# Reading a nanobody interface with a polymerase beta domain protein

The target is the DNA polymerase beta domain protein region from Treponema primitia: MKINFDKDIQLIKETILNNIDAKSIYLFGSYAYGKPNEDSDIDIYTVLPDKYKNTTEIYAKIIRELSDKNIFFIDLLLVNENIFNSRKNDYILENTIYNKGKIIYES

The starting binder is a nanobody: EVQLVESGGGLVQAGGSLRLSCAASGSTFISYNSRWYRQAPGKQRELVASIYIGGVTYYVDSVKGRFTISRDNAENTLYLQMNSLKPEDTAVYYCWDMVYSGGWGFYWGQGTQVTVSS

Predicted complex (target, then binder):
Amino acid sequence: MKINFDKDIQLIKETILNNIDAKSIYLFGSYAYGKPNEDSDIDIYTVLPDKYKNTTEIYAKIIRELSDKNIFFIDLLLVNENIFNSRKNDYILENTIYNKGKIIYES
Amino acid sequence: EVQLVESGGGLVQAGGSLRLSCAASGSTFISYNSRWYRQAPGKQRELVASIYIGGVTYYVDSVKGRFTISRDNAENTLYLQMNSLKPEDTAVYYCWDMVYSGGWGFYWGQGTQVTVSS
């Protein structure tokens, strides 16, 4: 439902920001520029300062916290800013996110 | 580059069990989210189960209590244990993996047929 979607996006944003110092957060995939259905993932791409070197534990913690809030079927991607910027003009995922994604947070 | 190959499908009687495997090969990677999907004839592909790095799992209601997703990270192999199988579980089962190896990648297997006879 659209009302639940807006609440879920706020909870996702809040959970990410409570755990990690994000520069920007993008919504991508069907909820940003496609036709979502009841089985659609929520696709989230988070751009991080380059100081973050090993984010596996933080990633798992974010996913656990979202599951505790009954938020499932999320594709969360954490990417350092230098990697995002090096790729956003190529024919790859980062280009689609940069040009067609929906910004849901900017620092 | 990562390649995913499913195995373990086949014909089984209702009430029976099957264990699907999805072996990953290729470049060194870390798997962050692995899933099983299925597609029955004439239907859209649907999610069956998901497992995230750190161990969080999710199942669609129709398989809860009957199916178990698991992952062996040392062998880079995803599993689906399917118990109490029903004819409506008949489908091609696909594994899917979201991995990081210097960048994010998304990969599909080619599928394995599961047929449950009444």

The target site combines a helical face, including T56, Y59 and I63, with a loop and strand running from F72 to V79. Target D41 and D75 supply negative charge. Numbering is sequential along each chain, not an antibody scheme.

All structures and shifts in binding here are computed, and none has been checked by experiment. Each variant changes the binder and is compared with the reference, the best design so far.

## The acidic patch and its neighbours

What happens when N33->D and G54->I are made together? Predicted binding is greatly reduced, and the model cannot place the binder reliably. Binder N33 originally hydrogen-bonds to target D75, while G54 grazes target A60 and R64. Charge repulsion and crowding are both plausible causes.

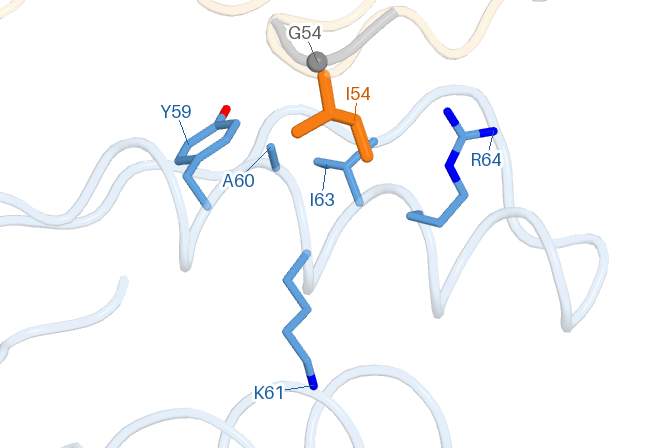
G54->I overlaid on the earlier pose, with the old residue gray, the new one orange and target Y59, A60, K61, I63 and R64 blue. Throughout, dashed lines are the polar contacts of just the one model drawn; the discussion ignores those that don't recur across predictions.

How does S50->K with Y58->I fare? Predicted binding is improved, and the pair becomes the reference. Where serine has no stable partner, lysine forms a salt bridge with target D41. Isoleucine keeps tyrosine's contact with target F72 but loses F73. The new charge pair may outweigh that loss, though this variant cannot separate the changes.

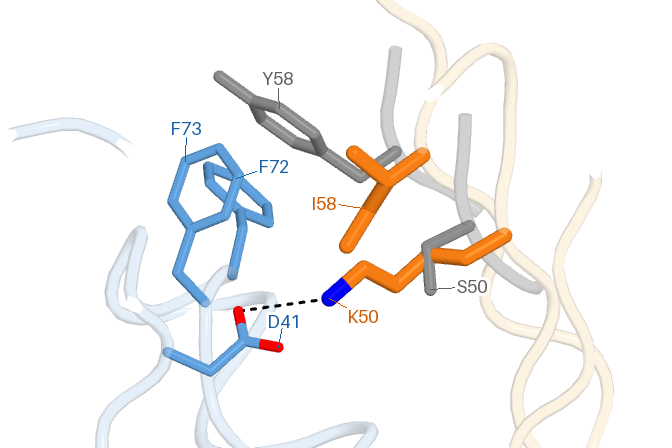
S50->K and Y58->I beside target D41, F72 and F73.

## The strand and the flanking helices

What does W104->Y do in CDR3? It is expected to reduce affinity. Both residues hydrogen-bond to the backbone of target L78 and lie against L77, but tyrosine trades packing on target Y59 and L78 for V79. The larger tryptophan ring probably spans helix and strand better.

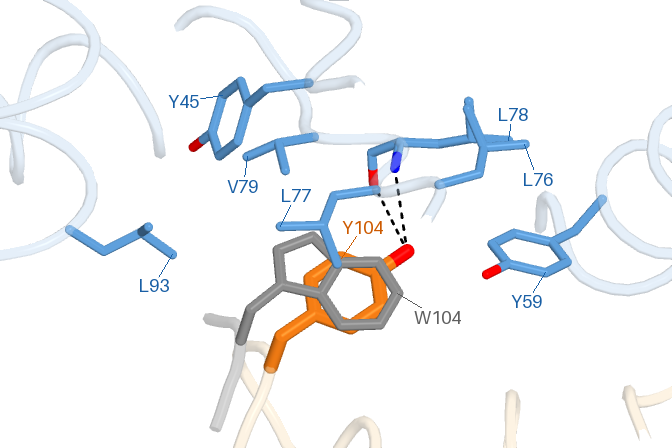
W104->Y among target Y59, L77, L78 and V79.

And Y32->L together with K50->I? The predicted effect is strongly negative. Leucine still touches target Y59 but cannot make tyrosine's hydrogen bond to T56. Isoleucine exchanges the salt bridge to target D41 for contact with F73, and binder R35 loses its bridge to target D75. Added nonpolar contact seems a poor substitute for these polar links.

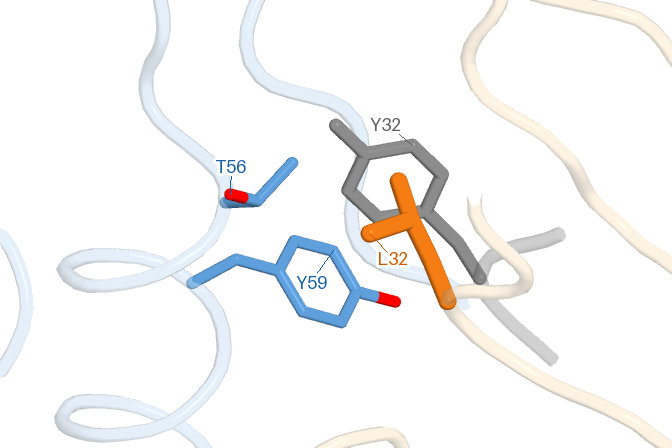
Y32->L beside target T56 and Y59.

What follows from G103->D? The variant is far less likely to bind, by the model. Glycine only brushes target R87, whereas aspartate rests against it and forms a salt bridge. The contacts do not explain the result; perhaps the loop needs glycine's backbone freedom.

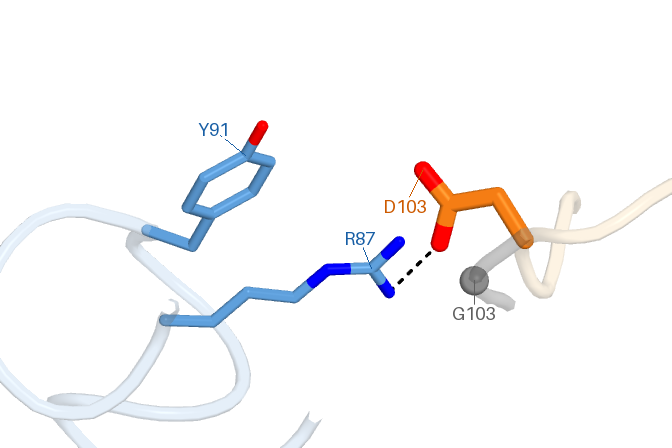
G103->D near target R87 and Y91.

How do Y100->E and W104->L work as a pair? Predicted binding is sharply reduced. Glutamate loses tyrosine's faint contacts around target I83. Leucine stays on target L77 and gains a backbone hydrogen bond to R87, but gives up Y59 and L78. Losing tryptophan's broad ring is a likely contributor, though it is not isolated here.

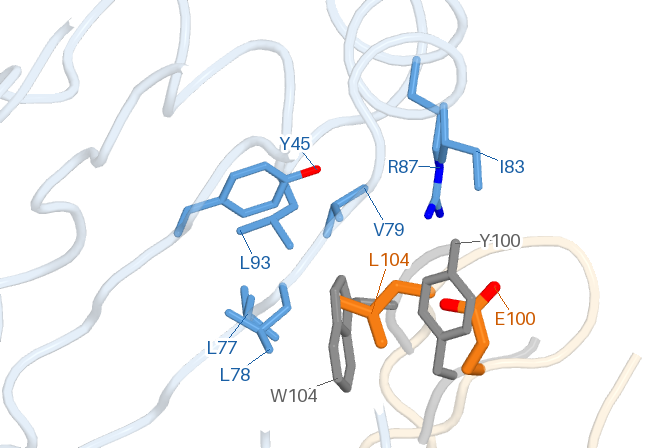
Y100->E and W104->L with target L77, L78, I83 and R87.

## Around the phenylalanine loop and the helical face

What if I58->Y restores the starting residue? This is expected to enhance affinity, and it is carried forward. Tyrosine covers both target F72 and F73, where isoleucine reaches only F72. The new reference differs from the start by S50->K alone, so the lysine now earns credit of its own.

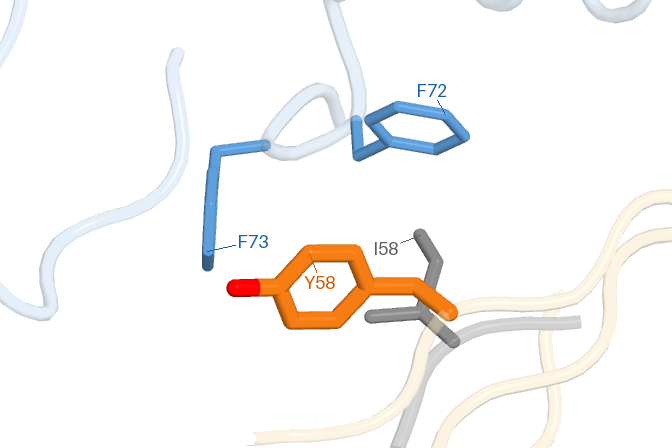
I58->Y against target F72 and F73.

Does N33->S make a difference? Predicted binding is essentially unchanged, and the reference keeps asparagine. The shorter serine loses the hydrogen bond to target D75 and finds no steady replacement, suggesting that this bond contributes little.

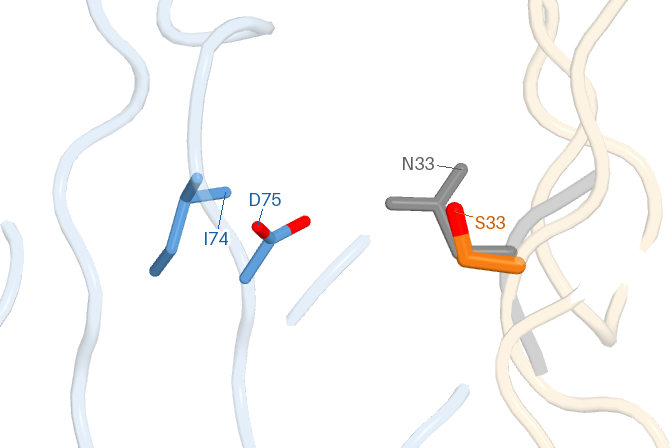
N33->S beside target I74 and D75.

What comes of combining V56->H with W104->Y? The predicted effect is large and negative. Histidine gains a hydrogen bond to target S67 but loses valine's packing on R64 and F72, while tyrosine again misses target Y59. W104->Y alone costs less on an earlier reference, so histidine probably adds to the damage.

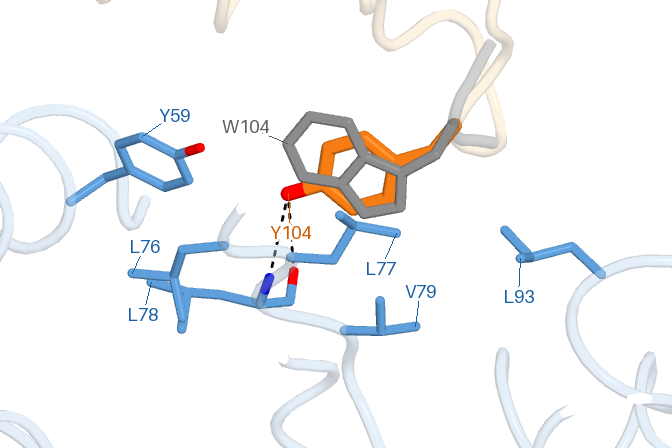
W104->Y with target Y59, L77, L78 and V79.

How does the interface respond to Y32->I? A large drop in affinity is expected. Isoleucine sits against target T56 and Y59 but, like leucine, cannot hydrogen-bond to T56. Other contacts shift too, with binder V56 leaving target F72. Tyrosine's combination of ring and hydroxyl may help seat the binder on the helix.

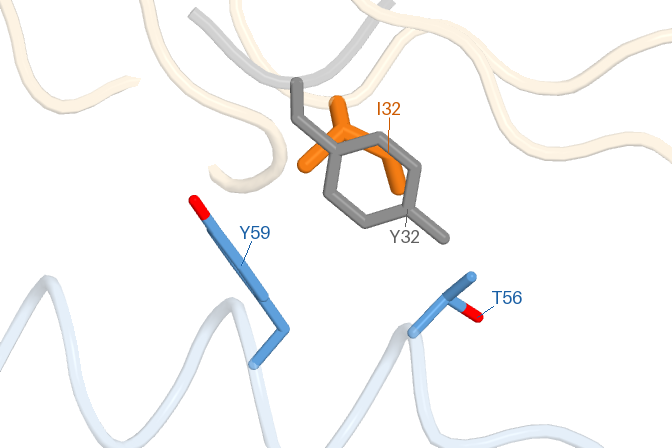
Y32->I against target T56 and Y59.

What about I30->G with Y58->D? Binding is much less likely, by the model, and no dependable arrangement emerges. In the reference, binder I30 only skims target T56, while Y58 covers target F72 and F73. A carboxylate should suit those rings poorly, although glycine might also loosen CDR1.

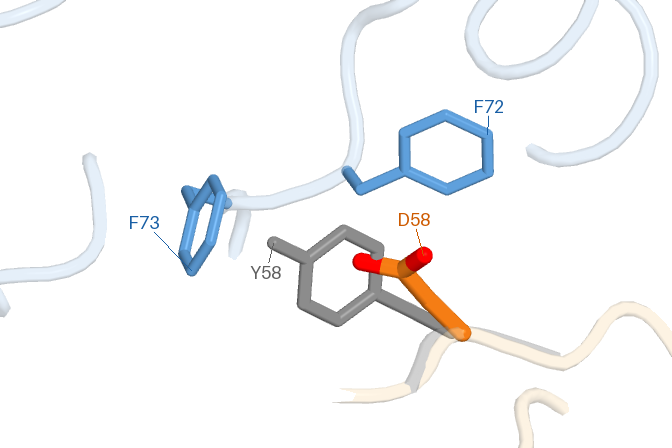
Y58->D overlaid on the earlier pose, near target F72 and F73.

Where does Y58->S lead? Predicted binding is reduced. Serine keeps contact with target F72 but loses F73, just as isoleucine does. Retaining a hydroxyl apparently does not make up for removing the ring.

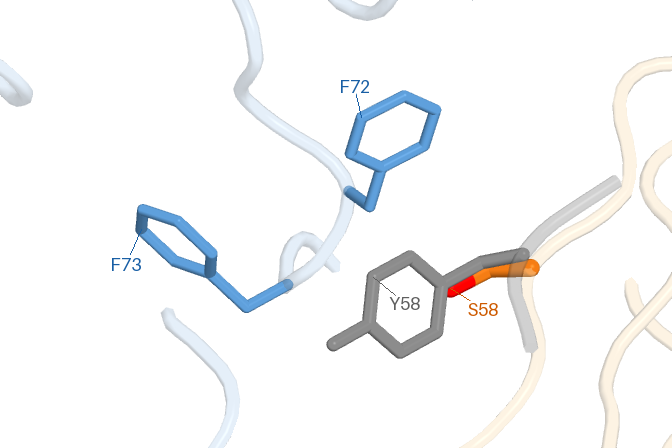
Y58->S beside target F72 and F73.

And Y58->F? The predicted effect is about neutral, so tyrosine stays. Phenylalanine likewise rests on target F72 and F73. Taken together, the variants at this position suggest that the aromatic ring does the work and the hydroxyl is optional.

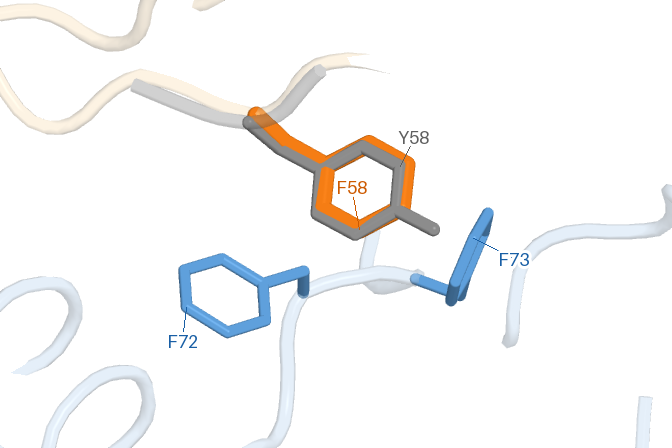
Y58->F against target F72 and F73.

What does G54->K bring? It is expected to reduce affinity severely, and the model settles on no trustworthy complex. Glycine lies close to target A60 and R64. A long, positive side chain could crowd the helix or repel that arginine, but there are no reliable new contacts to check this against.

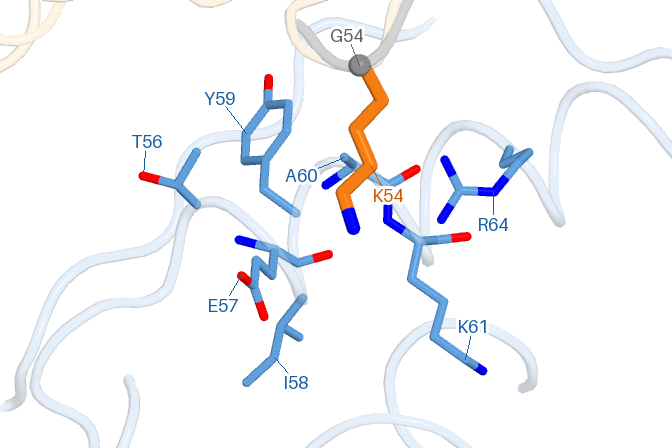
G54->K overlaid on the earlier pose, near target T56, A60, K61 and R64.

## The strand and the CDR3 edge

How does N33->R with G103->W turn out? Predicted binding is greatly reduced, and the binder's placement is uncertain. Binder N33 bonds to target D75 in the reference, and G103 lightly touches target R87. Arginine could in principle pair with the aspartate, but both changes add considerable bulk, and either might disturb the fit.

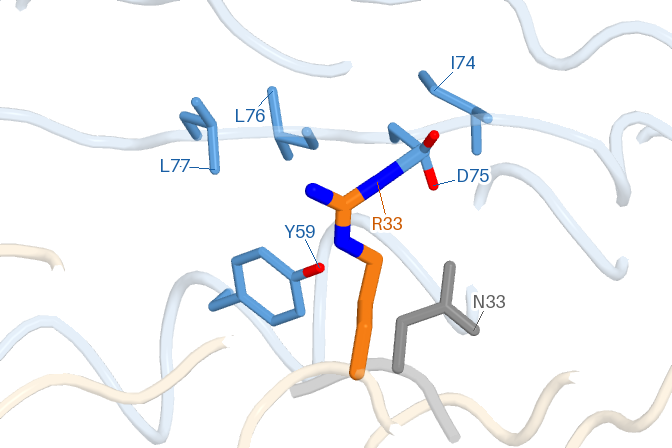
N33->R among target Y59, I74, D75 and L77.

What is the effect of W104->I? The model makes binding far less likely. Isoleucine touches target L77 and V79 but loses both Y59 and the hydrogen bond to the L78 backbone. Tyrosine keeps that bond and costs less on its own, which suggests that ring area and a hydrogen-bond donor both matter.

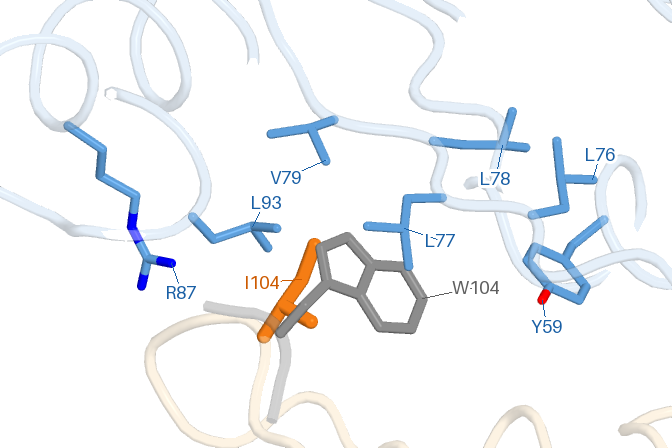
W104->I among target Y59, L77, L78 and V79.

Does Y100->F shift the balance? Predicted binding is about the same, and the change is not kept. Either ring makes only glancing contact with target I83, so the hydroxyl seems to have little to do at this edge.

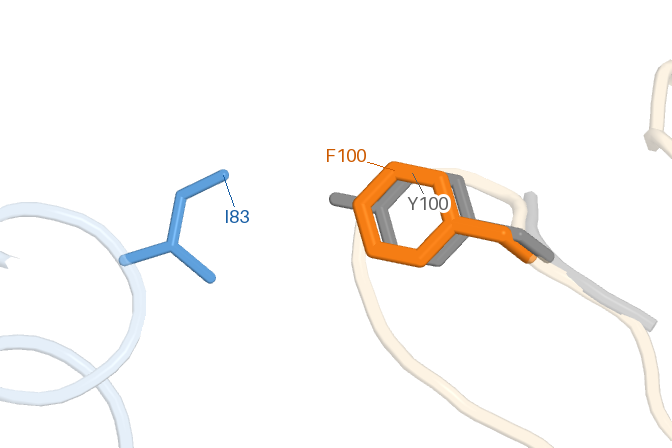
Y100->F near target I83.

## CDR2 against the helix

What does G54->I do on its own? The predicted effect is strongly negative. Isoleucine presses on target A60, I63 and R64, where glycine makes hardly any contact. Meanwhile binder I53 loses target T56, and binder V56 loses target I63 and R64. The added side chain appears to wedge its neighbours off the helix, consistent with the other variants that add bulk here.

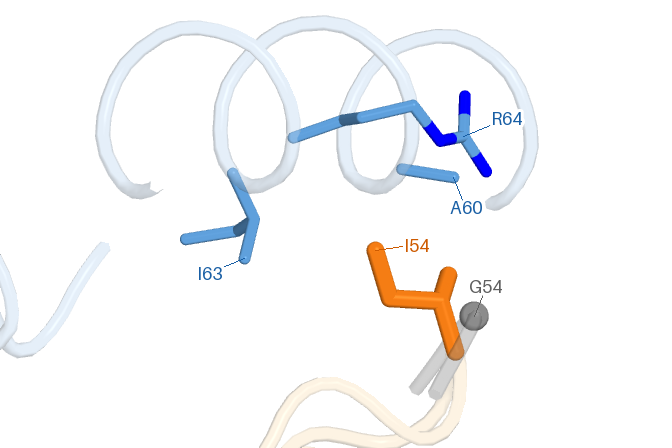
G54->I against target A60, I63 and R64.

How does Y52->F compare? Predicted binding is improved, and this becomes the reference. The ring stays on target I63, the hydrogen bonds to the backbone of target F72 and I74 disappear, and binder L47 gains contact with target F73. The contacts do not fully explain the gain. Burying the hydroxyl may cost more than its bonds repay, or removing it may let the surfaces settle closer.

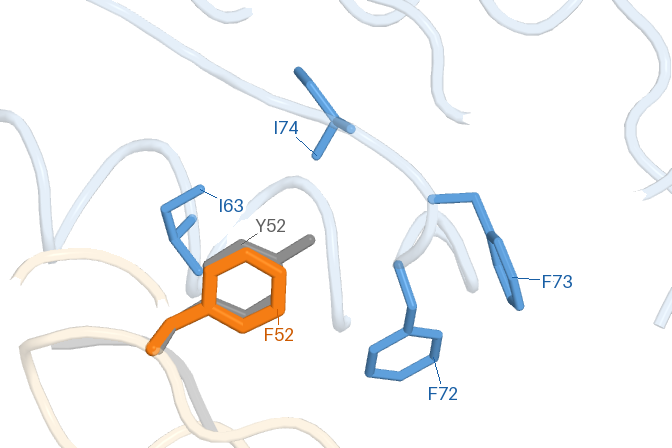
Y52->F with target I63, F72, F73 and I74.

## The whole interface

The best design carries S50->K and Y52->F, and its predicted binding is greatly improved over the start: EVQLVESGGGLVQAGGSLRLSCAASGSTFISYNSRWYRQAPGKQRELVAKIFIGGVTYYVDSVKGRFTISRDNAENTLYLQMNSLKPEDTAVYYCWDMVYSGGWGFYWGQGTQVTVSS

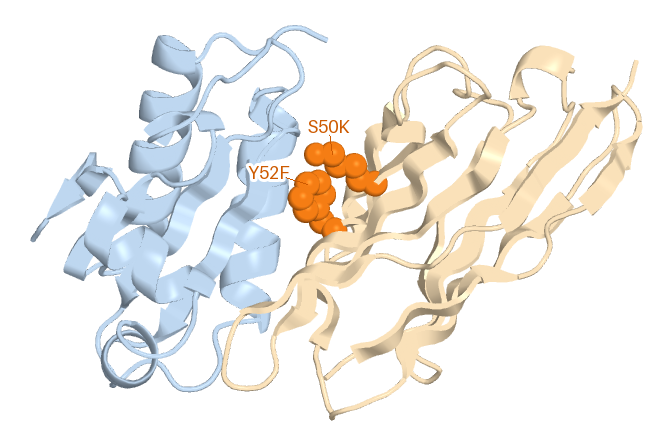
The final complex, with the target pale blue, the binder pale orange and the side chains from S50->K and Y52->F as orange spheres.

The predictions favor positive charge facing the target's acidic patch. In the confidently modelled final interface, binder K50 pairs with target D41 and bonds to the F72 backbone, while binder R35 pairs with target D41 and D75.

Around these charges, they favor aromatic residues. Binder W104 spans target Y59 and L77 and bonds to the L78 backbone. Binder Y32 offers a ring to target Y59 and a hydrogen bond to T56. Binder position 58 does best with tyrosine or phenylalanine over target F72 and F73, and position 52 with phenylalanine on target I63. Binder L47, I53, V56, M98 and F106 add nonpolar packing, though none is tested alone.

The predictions also favor keeping glycine at binder positions 54 and 103, while tolerating serine at 33 and phenylalanine at 100. They argue against shrinking W104, removing the rings at 32 or 58, and adding bulk at the two glycines, even when it brings new packing or a salt bridge.